Biochemist: The target is a META domain-containing protein from an unclassified Myroides, possibly just one domain of it: MKKLGLGIAVVCALITAGCKSQAVQSEQNQSQMTTPTKTFEIEGEWVLIDMKSHYMTDETLEDLFPVKIPFMVVDAKEMMIYGNNGCNVYRGPIKQLDEQRFILDKGVASTLKYCSGVKQTVYMQVLGEVKEYKVENDTLLLHSKDEKVYLKFKKSK

The starting nanobody is: QVQLQESGGGLVQAGGSLRLSCAASGSISRDALWDWDRQAPGKQRELVATIINDGNTIYADSVKGRFTISRDNAKNTVYLQMNSLKPEDTAVYYCNALMEVAIYKVQLYWGQGTQVTVSS

In silico complex, binder last:
């Protein structure tokens, strides 16, 4: 008798099918998400607020970047970065990204217009040396593995 | 508003050549950075070639010596000459341009892509 609940389960499935006109809409939304999208806290637009390089002594960011402060967009879906290095636009692929690692490919390119007094090469050198990241309270820290050099950003959006 | 349109894709036998074109509608800066990217089925998008504002070029190792990126500023067009094509070059090829559009804003424009298929 209770094992014949399979017949009752079929009837409950039909009743559930009636309720599933609402669930079908939910499953249509779920089917549009067939591939889970990995999100990373590094995703977004970032404005430089601090930097340490091998060659800096006591320069401020305003000393290094009198025209505009460098900024970076991280697009983790397309595995790329782009932005402005204080003078020139730049773009490059991300080679490796997970919850801790941020490793750029060697192919980061920038344009070559001249901006007097801008230390864009210092920014680009540090950016090429970073290996790891962390995000806390809308602050992004990118640093080398030995932590001797870093870039610190504030989220702009 | 800038739109990019790729053309010149198609089916070609291994060892053959194709020339892709990417034409911009609207004004694009002479200081823009142009790329060709490609995406094969089931793979991540790959940077193929870059041309910057002074005409210098950068290539992925997989295409060096076989592919050539060039630009014609008068036509607002960038080209990818692809020689000695291999089956592994089969992909959708995307043109893109990166330029400054405001003091603290850069814009990356993408084309819709053109299919290149290399048969053995």
């Amino acid at each position: 008798m209770k094992k014949l609940g399979l017949g009752i389960a079929v009837v409950c499935a039909l009743i559930t099918a009636g309720c599933k006109s609402q669930a079908v809409q939910s499953e249509q939304n779920q089917s549009q998400m067939t591939t889970p999208t990995k999100t990373f806290e590094i995703e977004g637009e970032w404005v430089l607020i601090d930097m340490k390089s091998h060659y800096m002594t006591d320069e401020t960011l305003e000393d290094l970047f009198p025209v505009k402060i460098p900024f970076m967009v991280v697009d983790a879906k397309e595995m790329m970065i782009y932005g402005n290095n204080g003078c020139n636009v730049y773009r490059g692929p991300i080679k490796q990204l997970d919850e801790q690692r941020f490793i750029l490919d060697k192919g980061v390119a920038s344009t070559l217009k001249y901006c007097s007094g801008v230390k864009q090469t210092v920014y680009m050198q540090v950016l090429g040396e970073v290996k790891e990241y962390k995000v806390e309270n809308d602050t992004l820290l990118l640093h080398s593995k030995d932590e001797k050099v870093y870039l610190k950003f504030k989220k702009s959006k | 508003q800038v739109q990019l349109q790729e053309s010149g894709g198609g089916l070609v036998q291994a060892g053959g050549s194709l020339r892709l074109s990417c034409a911009a509608s609207g004004s694009i800066s002479r200081d823009a950075l142009w790329d060709w990217d490609r995406q094969a089925p089931g793979k991540q998008r790959e940077l193929v070639a870059t041309i910057i504002n002074d005409g210098n070029t950068i290539y992925a190792d997989s295409v060096k010596g076989r592919f050539t990126i060039s630009r014609d500023n008068a036509k607002n067009t960038v080209y990818l000459q692809m020689n000695s094509l291999k089956p592994e070059d089969t992909a959708v090829y995307y043109c893109n341009a990166l330029m400054e559009v405001a003091i603290y804003k850069v814009q990356l424009y993408w084309g819709q892509g053109t299919q290149v298929t290399v048969s053995s």

All the structures and binding effects we discuss are computed, not measured.

Numbering each chain sequentially, what does Asp54→Gly do in the binder's CDR2?

Structural biologist: It scores level with the starting design, which we keep. Asp54 only grazes the target's Leu112, and glycine has no lasting contact. The binder's Asn53 loses its hold on Thr111 and Leu112, while Ile52 and Ile58 gain packing against the same target loop, perhaps compensating.

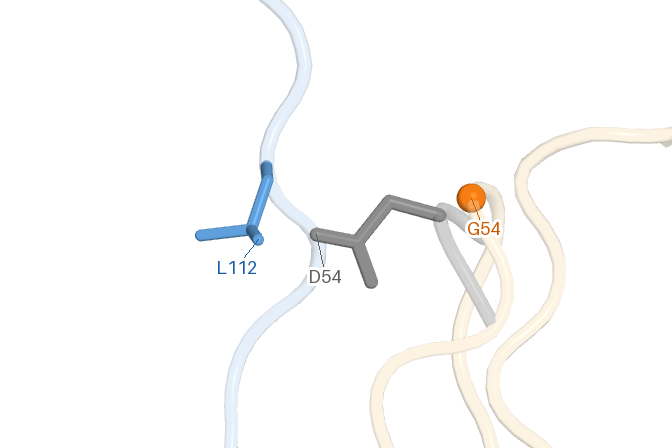
Asp54→Gly near Leu112, with the old side chain gray, the new one orange and target residues blue. The close-ups each come from a single predicted structure, whose polar contacts are dashed; only those that persist from model to model count as bonds in the text.

Biochemist: What about Glu100→His together with Val106→Pro, both in CDR3?

Structural biologist: Predicted binding is far weaker, and no reliable pose emerges. Glu100 forms salt bridges with the target's Lys68 and Lys113 and a hydrogen bond with Asn84, while Val106 rests on Phe71, Tyr82 and Gly83. Histidine removes the negative charge and proline restricts the backbone, but this pair cannot separate their effects.

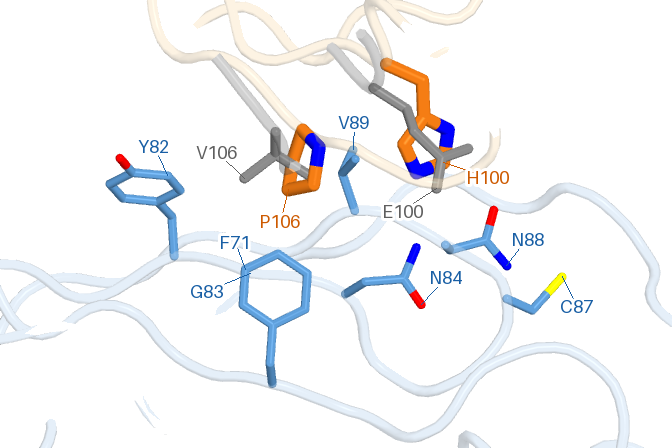
Glu100→His and Val106→Pro, with target residues including Phe71, Tyr82 and Asn84.

Biochemist: And Glu100→Pro alone?

Structural biologist: The calculation strongly disfavors it, again without a dependable pose. Proline cannot reproduce glutamate's bonds to the target's lysines and Asn84, and its ring may also distort CDR3.

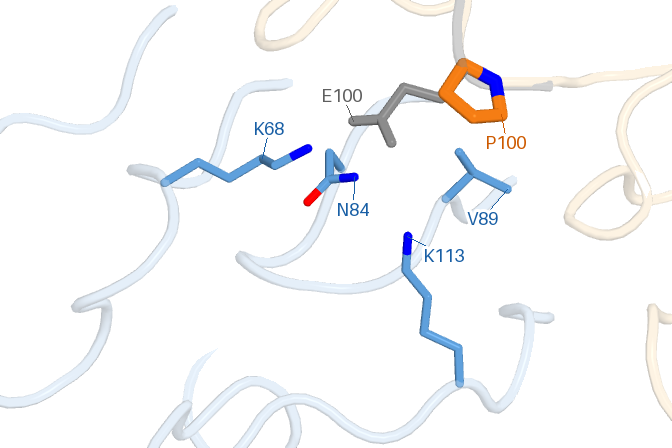
Glu100→Pro beside the target's Lys68, Asn84, Val89 and Lys113.

Biochemist: How does Leu108→Trp fare, further along CDR3?

Structural biologist: The score is essentially unchanged, so leucine stays. Tryptophan keeps the packing on the target's Met80 and Tyr82 and also reaches Arg91. The binder's Leu47, Thr50 and Leu98 gain contacts with that arginine, but Asp37 loses its salt bridge to it, and Glu100 its hydrogen bond to Asn84. The exchanges seem to cancel.

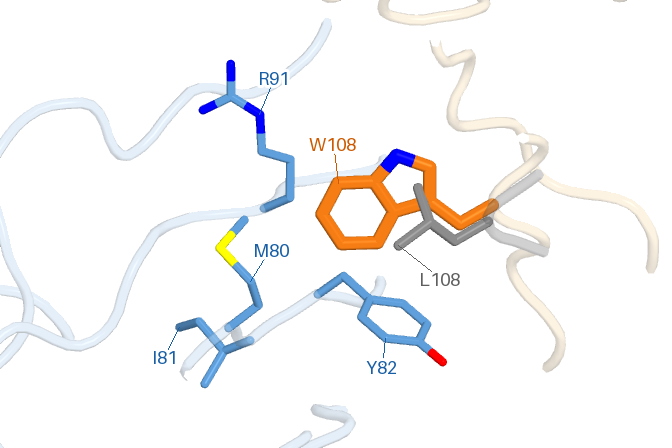
Leu108→Trp with the target's Met80, Tyr82 and Arg91.

Biochemist: What happens with Val106→Ile?

Structural biologist: It is predicted to bind worse. Isoleucine touches the same target residues, Phe71, Tyr82 and Gly83, but the binder's Ile103 loses its backbone hydrogen bond to Lys68. I infer a snug site where even a little extra bulk displaces the loop.

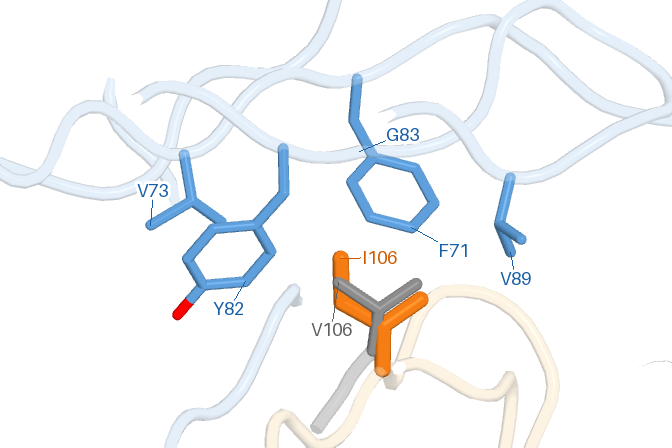
Val106→Ile near the target's Phe71, Tyr82 and Gly83, with the old binder laid onto the new pose.

Biochemist: And Leu98→Asn, also in CDR3?

Structural biologist: That candidate scores far below the starting design and has no trustworthy pose. Leu98 lies against the target's Tyr82, Val89 and Tyr90. A polar amide is probably a poor replacement on this largely hydrophobic patch.

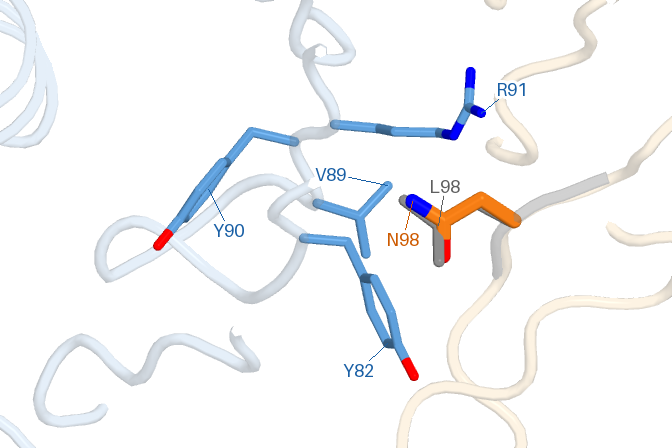
Leu98→Asn laid onto the earlier pose, near the target's Tyr82, Val89 and Tyr90.

Biochemist: How does Glu100→Ala come out?

Structural biologist: It is inferior by the score. Alanine merely brushes the target's Val89, giving up the salt bridges and the bond to Asn84. The binder's Tyr104 also loses contact with Phe71 and the Ile69 backbone, suggesting that glutamate helps position the rest of CDR3.

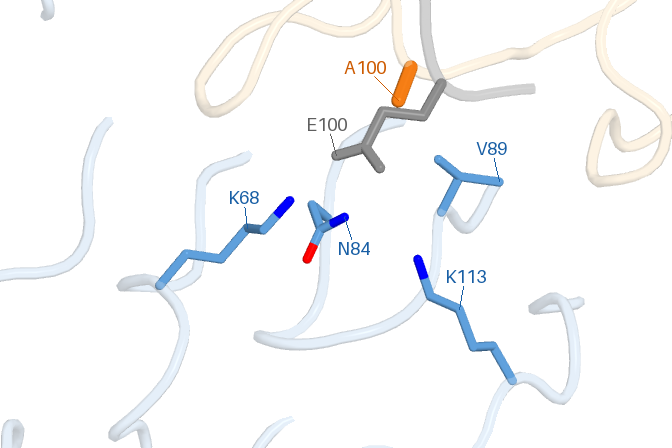
Glu100→Ala with the target's Lys68, Asn84, Val89 and Lys113.

Biochemist: What about Ala32→Tyr in CDR1 with Thr50→Phe in CDR2?

Structural biologist: The pair is disfavored by the calculation. Tyrosine, like alanine, hardly reaches the target's Thr111, while phenylalanine turns a glancing contact with Ala109 into real packing. However, the binder's Asp35 stops packing on Arg91, and Asn53 loses its hydrogen bond to the Leu112 backbone. Either ring could be responsible.

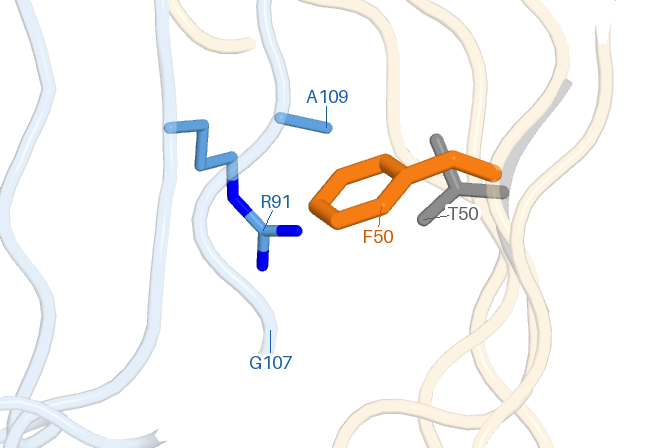
Thr50→Phe near the target's Arg91, Gly107 and Ala109.

Biochemist: What does Ile103→Trp do in CDR3?

Structural biologist: Predicted binding is stronger, making this the best design so far. Isoleucine offers only a backbone hydrogen bond to the target's Lys68. Tryptophan keeps it and lays its broad ring against Val67 and Lys68, plausibly covering nonpolar surface that was unused. The binder's Leu98 also gains packing on Arg91.

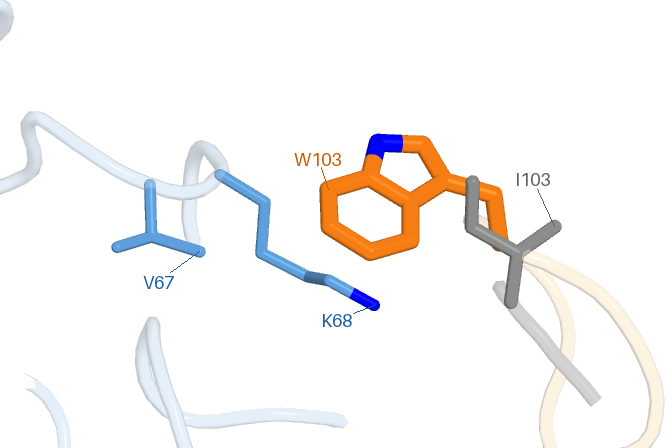
Ile103→Trp beside the target's Val67 and Lys68.

Biochemist: With Trp103 in place, what about Leu98→Glu?

Structural biologist: It is predicted to bind far worse, with no convincing pose. Although the target's Arg91 could offer a positive partner, glutamate would also bring charge against Tyr82, Val89 and Tyr90. As with asparagine, this site seems to need a nonpolar side chain.

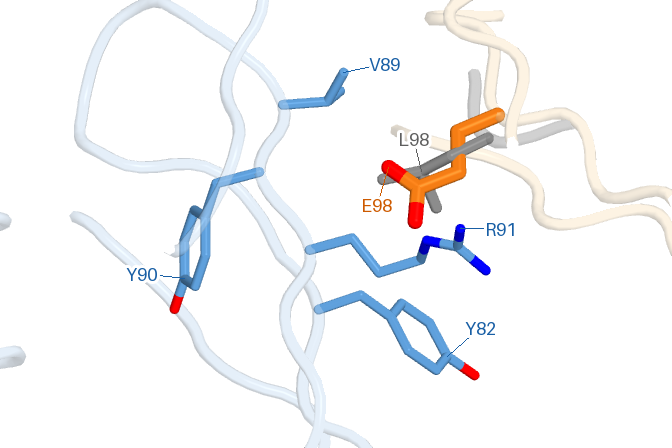
Leu98→Glu laid onto the earlier pose, near the target's Tyr82, Val89, Tyr90 and Arg91.

Biochemist: And Leu108→Met?

Structural biologist: It scores above the best design so far and is carried forward. Leucine here packs on the target's Tyr82, and methionine adds Arg91. The binder's Leu47 and Thr50 engage that arginine, while Asp37 loses its salt bridge and Asp35 its packing. Tryptophan caused a similar exchange in the starting design without benefit, so the flexible methionine may fit more easily, though the contacts don't settle it.

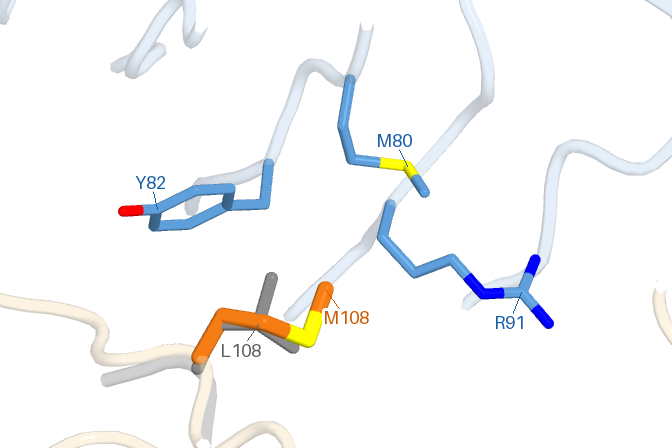
Leu108→Met with the target's Met80, Tyr82 and Arg91.

Biochemist: How about Asp35→Gly in CDR1 plus Ile58→Met in CDR2?

Structural biologist: The calculation favors the pair, so both join Trp103 and Met108 in the best design so far. Glycine gives up a salt bridge to the target's Arg91, but the binder's framework Asp37 regains one. Ile58 has no stable contact, whereas the longer methionine lies along the target's Gly107, Val108 and Ala109. The binder's Leu33 gains packing on Tyr90, and Asn53 lets go of Thr111 and Leu112. Neither substitution can be credited alone.

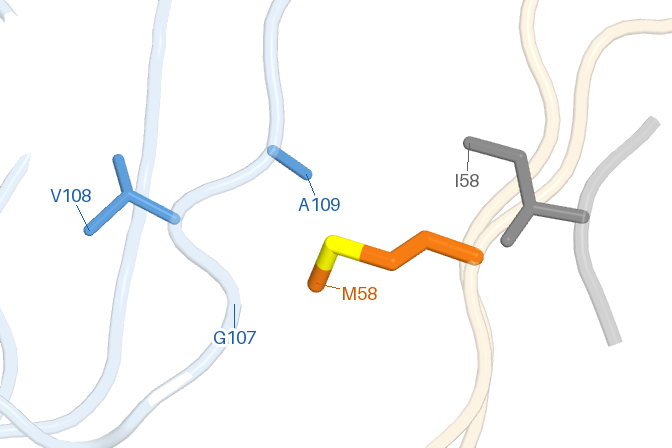
Ile58→Met beside the target's Gly107, Val108 and Ala109.

Biochemist: What comes of Glu100→Tyr?

Structural biologist: Predicted binding is weaker. Tyrosine keeps the target's Asn84 and Val89 as partners and adds a hydrogen bond to the Cys87 backbone, but replaces the Lys68 salt bridge with packing. The binder's Asn96 and Tyr104 also lose hydrogen bonds, to Arg91 and Ile69. As with alanine, the missing charge is a likely cause.

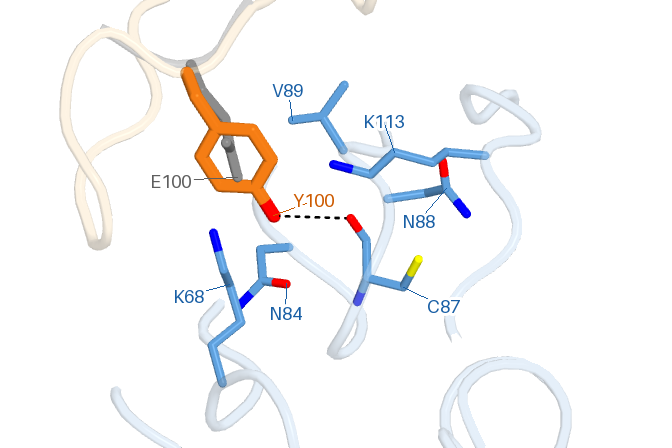
Glu100→Tyr with target residues including Lys68, Asn84, Cys87 and Val89.

Biochemist: And Val106→Tyr?

Structural biologist: It scores far below the best design so far. Tyrosine keeps the target's Phe71 and Tyr82, adds Val89 and hydrogen-bonds to Lys68 and Asn84. Yet it loses Gly83, and the binder's Glu100 and Asn96 lose their bonds to Asn84 and Arg91. Together with isoleucine, this suggests that larger side chains here unsettle their neighbors.

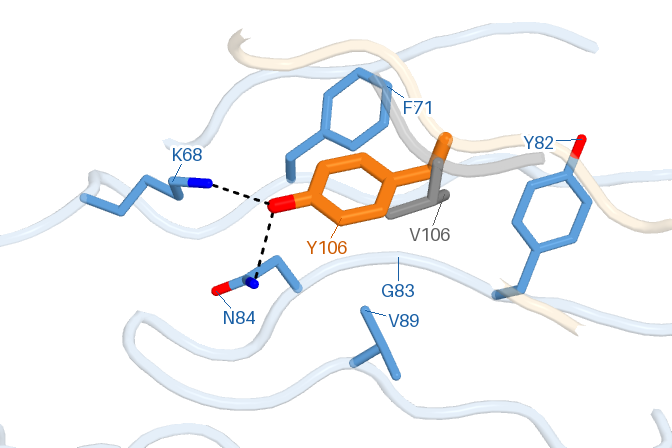
Val106→Tyr among the target's Lys68, Phe71, Tyr82, Gly83, Asn84 and Val89.

Biochemist: Back in CDR2, what does Asp54→Asn do?

Structural biologist: The calculation has no real preference, so aspartate stays. Both residues only skim the target's Leu112. The pose shifts and the binder's Asn56 loses its packing on Leu112, apparently at little cost.

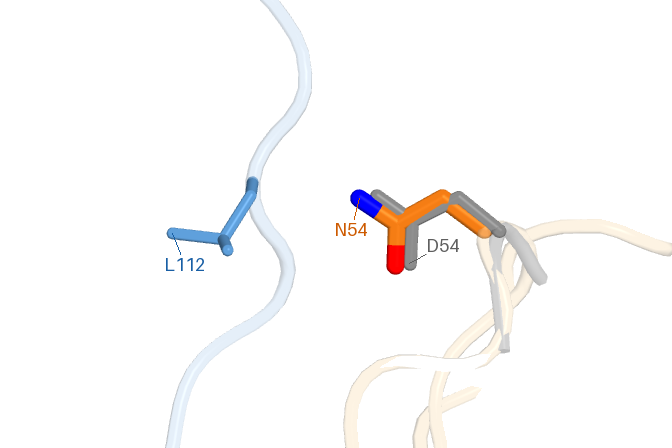
Asp54→Asn near the target's Leu112, with the old binder laid onto the new pose.

Biochemist: And Asp54→Ala?

Structural biologist: Predicted binding is about the same, and the substitution is not kept. Alanine drops the faint contact with the target's Leu112, and the binder's Leu33 leaves Tyr90. With glycine, asparagine and alanine all neutral, position 54 looks peripheral.

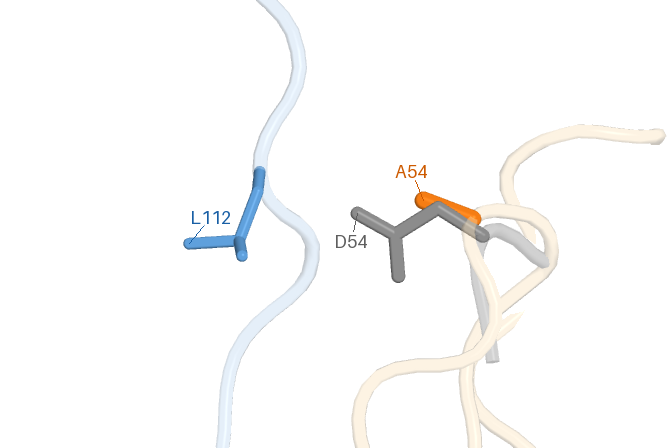
Asp54→Ala near the target's Leu112.

Biochemist: What about Leu33→Gln in CDR1?

Structural biologist: It is far inferior by the score. Leucine packs on the target's Tyr90, Arg91 and Ala109. Glutamine loses Tyr90, though it adds a hydrogen bond to the Ala109 backbone, and the binder's Thr50 and Met58 lose packing on Ala109 and Val108, respectively. The polar gain evidently cannot replace this nonpolar cluster.

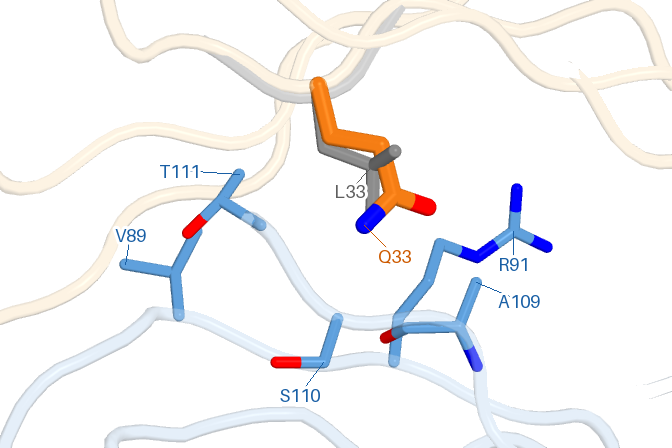
Leu33→Gln near the target's Arg91 and Ala109, with the old binder laid onto the new pose.

Biochemist: And Met58→Ile combined with Trp103→Glu?

Structural biologist: That candidate is predicted to bind worse. Isoleucine retains only the target's Ala109, losing Gly107 and Val108. Glutamate makes no persistent contact, despite the nearby Lys68, so tryptophan's packing and backbone hydrogen bond both vanish. Either loss could contribute.

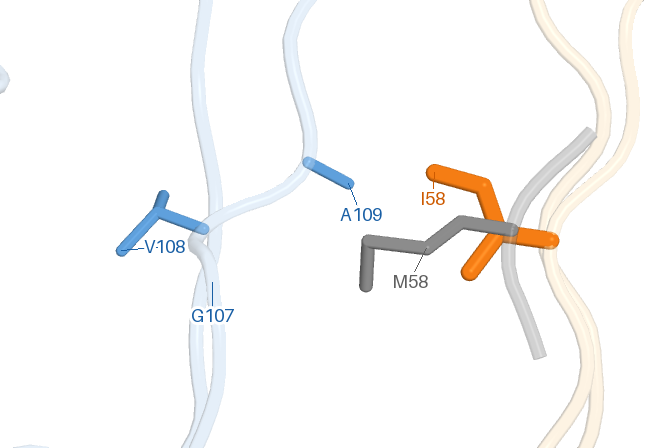
Met58→Ile with the target's Gly107, Val108 and Ala109.

Biochemist: Which design comes out best overall?

Structural biologist: The one carrying Asp35→Gly, Ile58→Met, Ile103→Trp and Leu108→Met. It scores far above the start, and its interface is predicted with confidence: QVQLQESGGGLVQAGGSLRLSCAASGSISRDALWGWDRQAPGKQRELVATIINDGNTMYADSVKGRFTISRDNAKNTVYLQMNSLKPEDTAVYYCNALMEVAWYKVQMYWGQGTQVTVSS

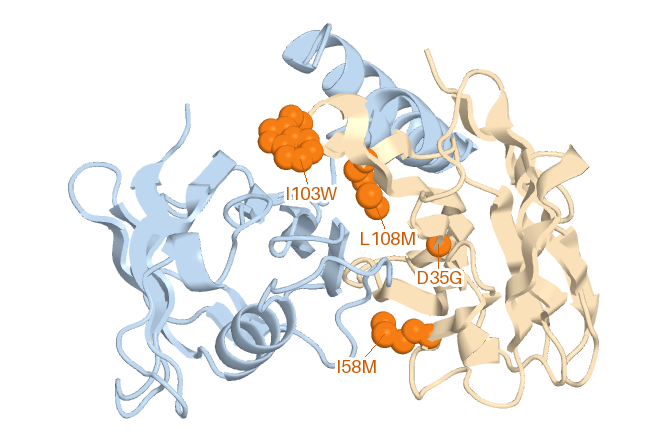
The final complex, with the target pale blue, the binder pale orange and the changed side chains as orange spheres.

Biochemist: So what does this target want from a binder?

Structural biologist: The predictions favor nonpolar packing on its strands, secured by well-placed charges. In CDR3, that means leucine at 98 against the target's Tyr82, Val89 and Tyr90, and a compact valine at 106 against Phe71, Tyr82 and Gly83. They also favor glutamate at 100 facing Lys68 and Asn84, tryptophan at 103 over Val67 and Lys68, and methionine at 108, which in the final model touches Met80 and Arg91.

Outside CDR3, they favor leucine at 33 between the target's Tyr90 and Ala109, and Met58 along the Gly107 to Ala109 loop, though its benefit appears only alongside Gly35. The binder's Tyr104 and Trp110 pack on Phe71 and Met80, and its Asp37 and Arg45 pair with Arg91 and Glu78, but these four positions are never varied. Position 54 seems tolerant.

The predictions argue against polar side chains at 33 or 98, extra bulk at 106, and losing the acid at 100, especially to proline. A new contact is of little use if it dislodges those around it.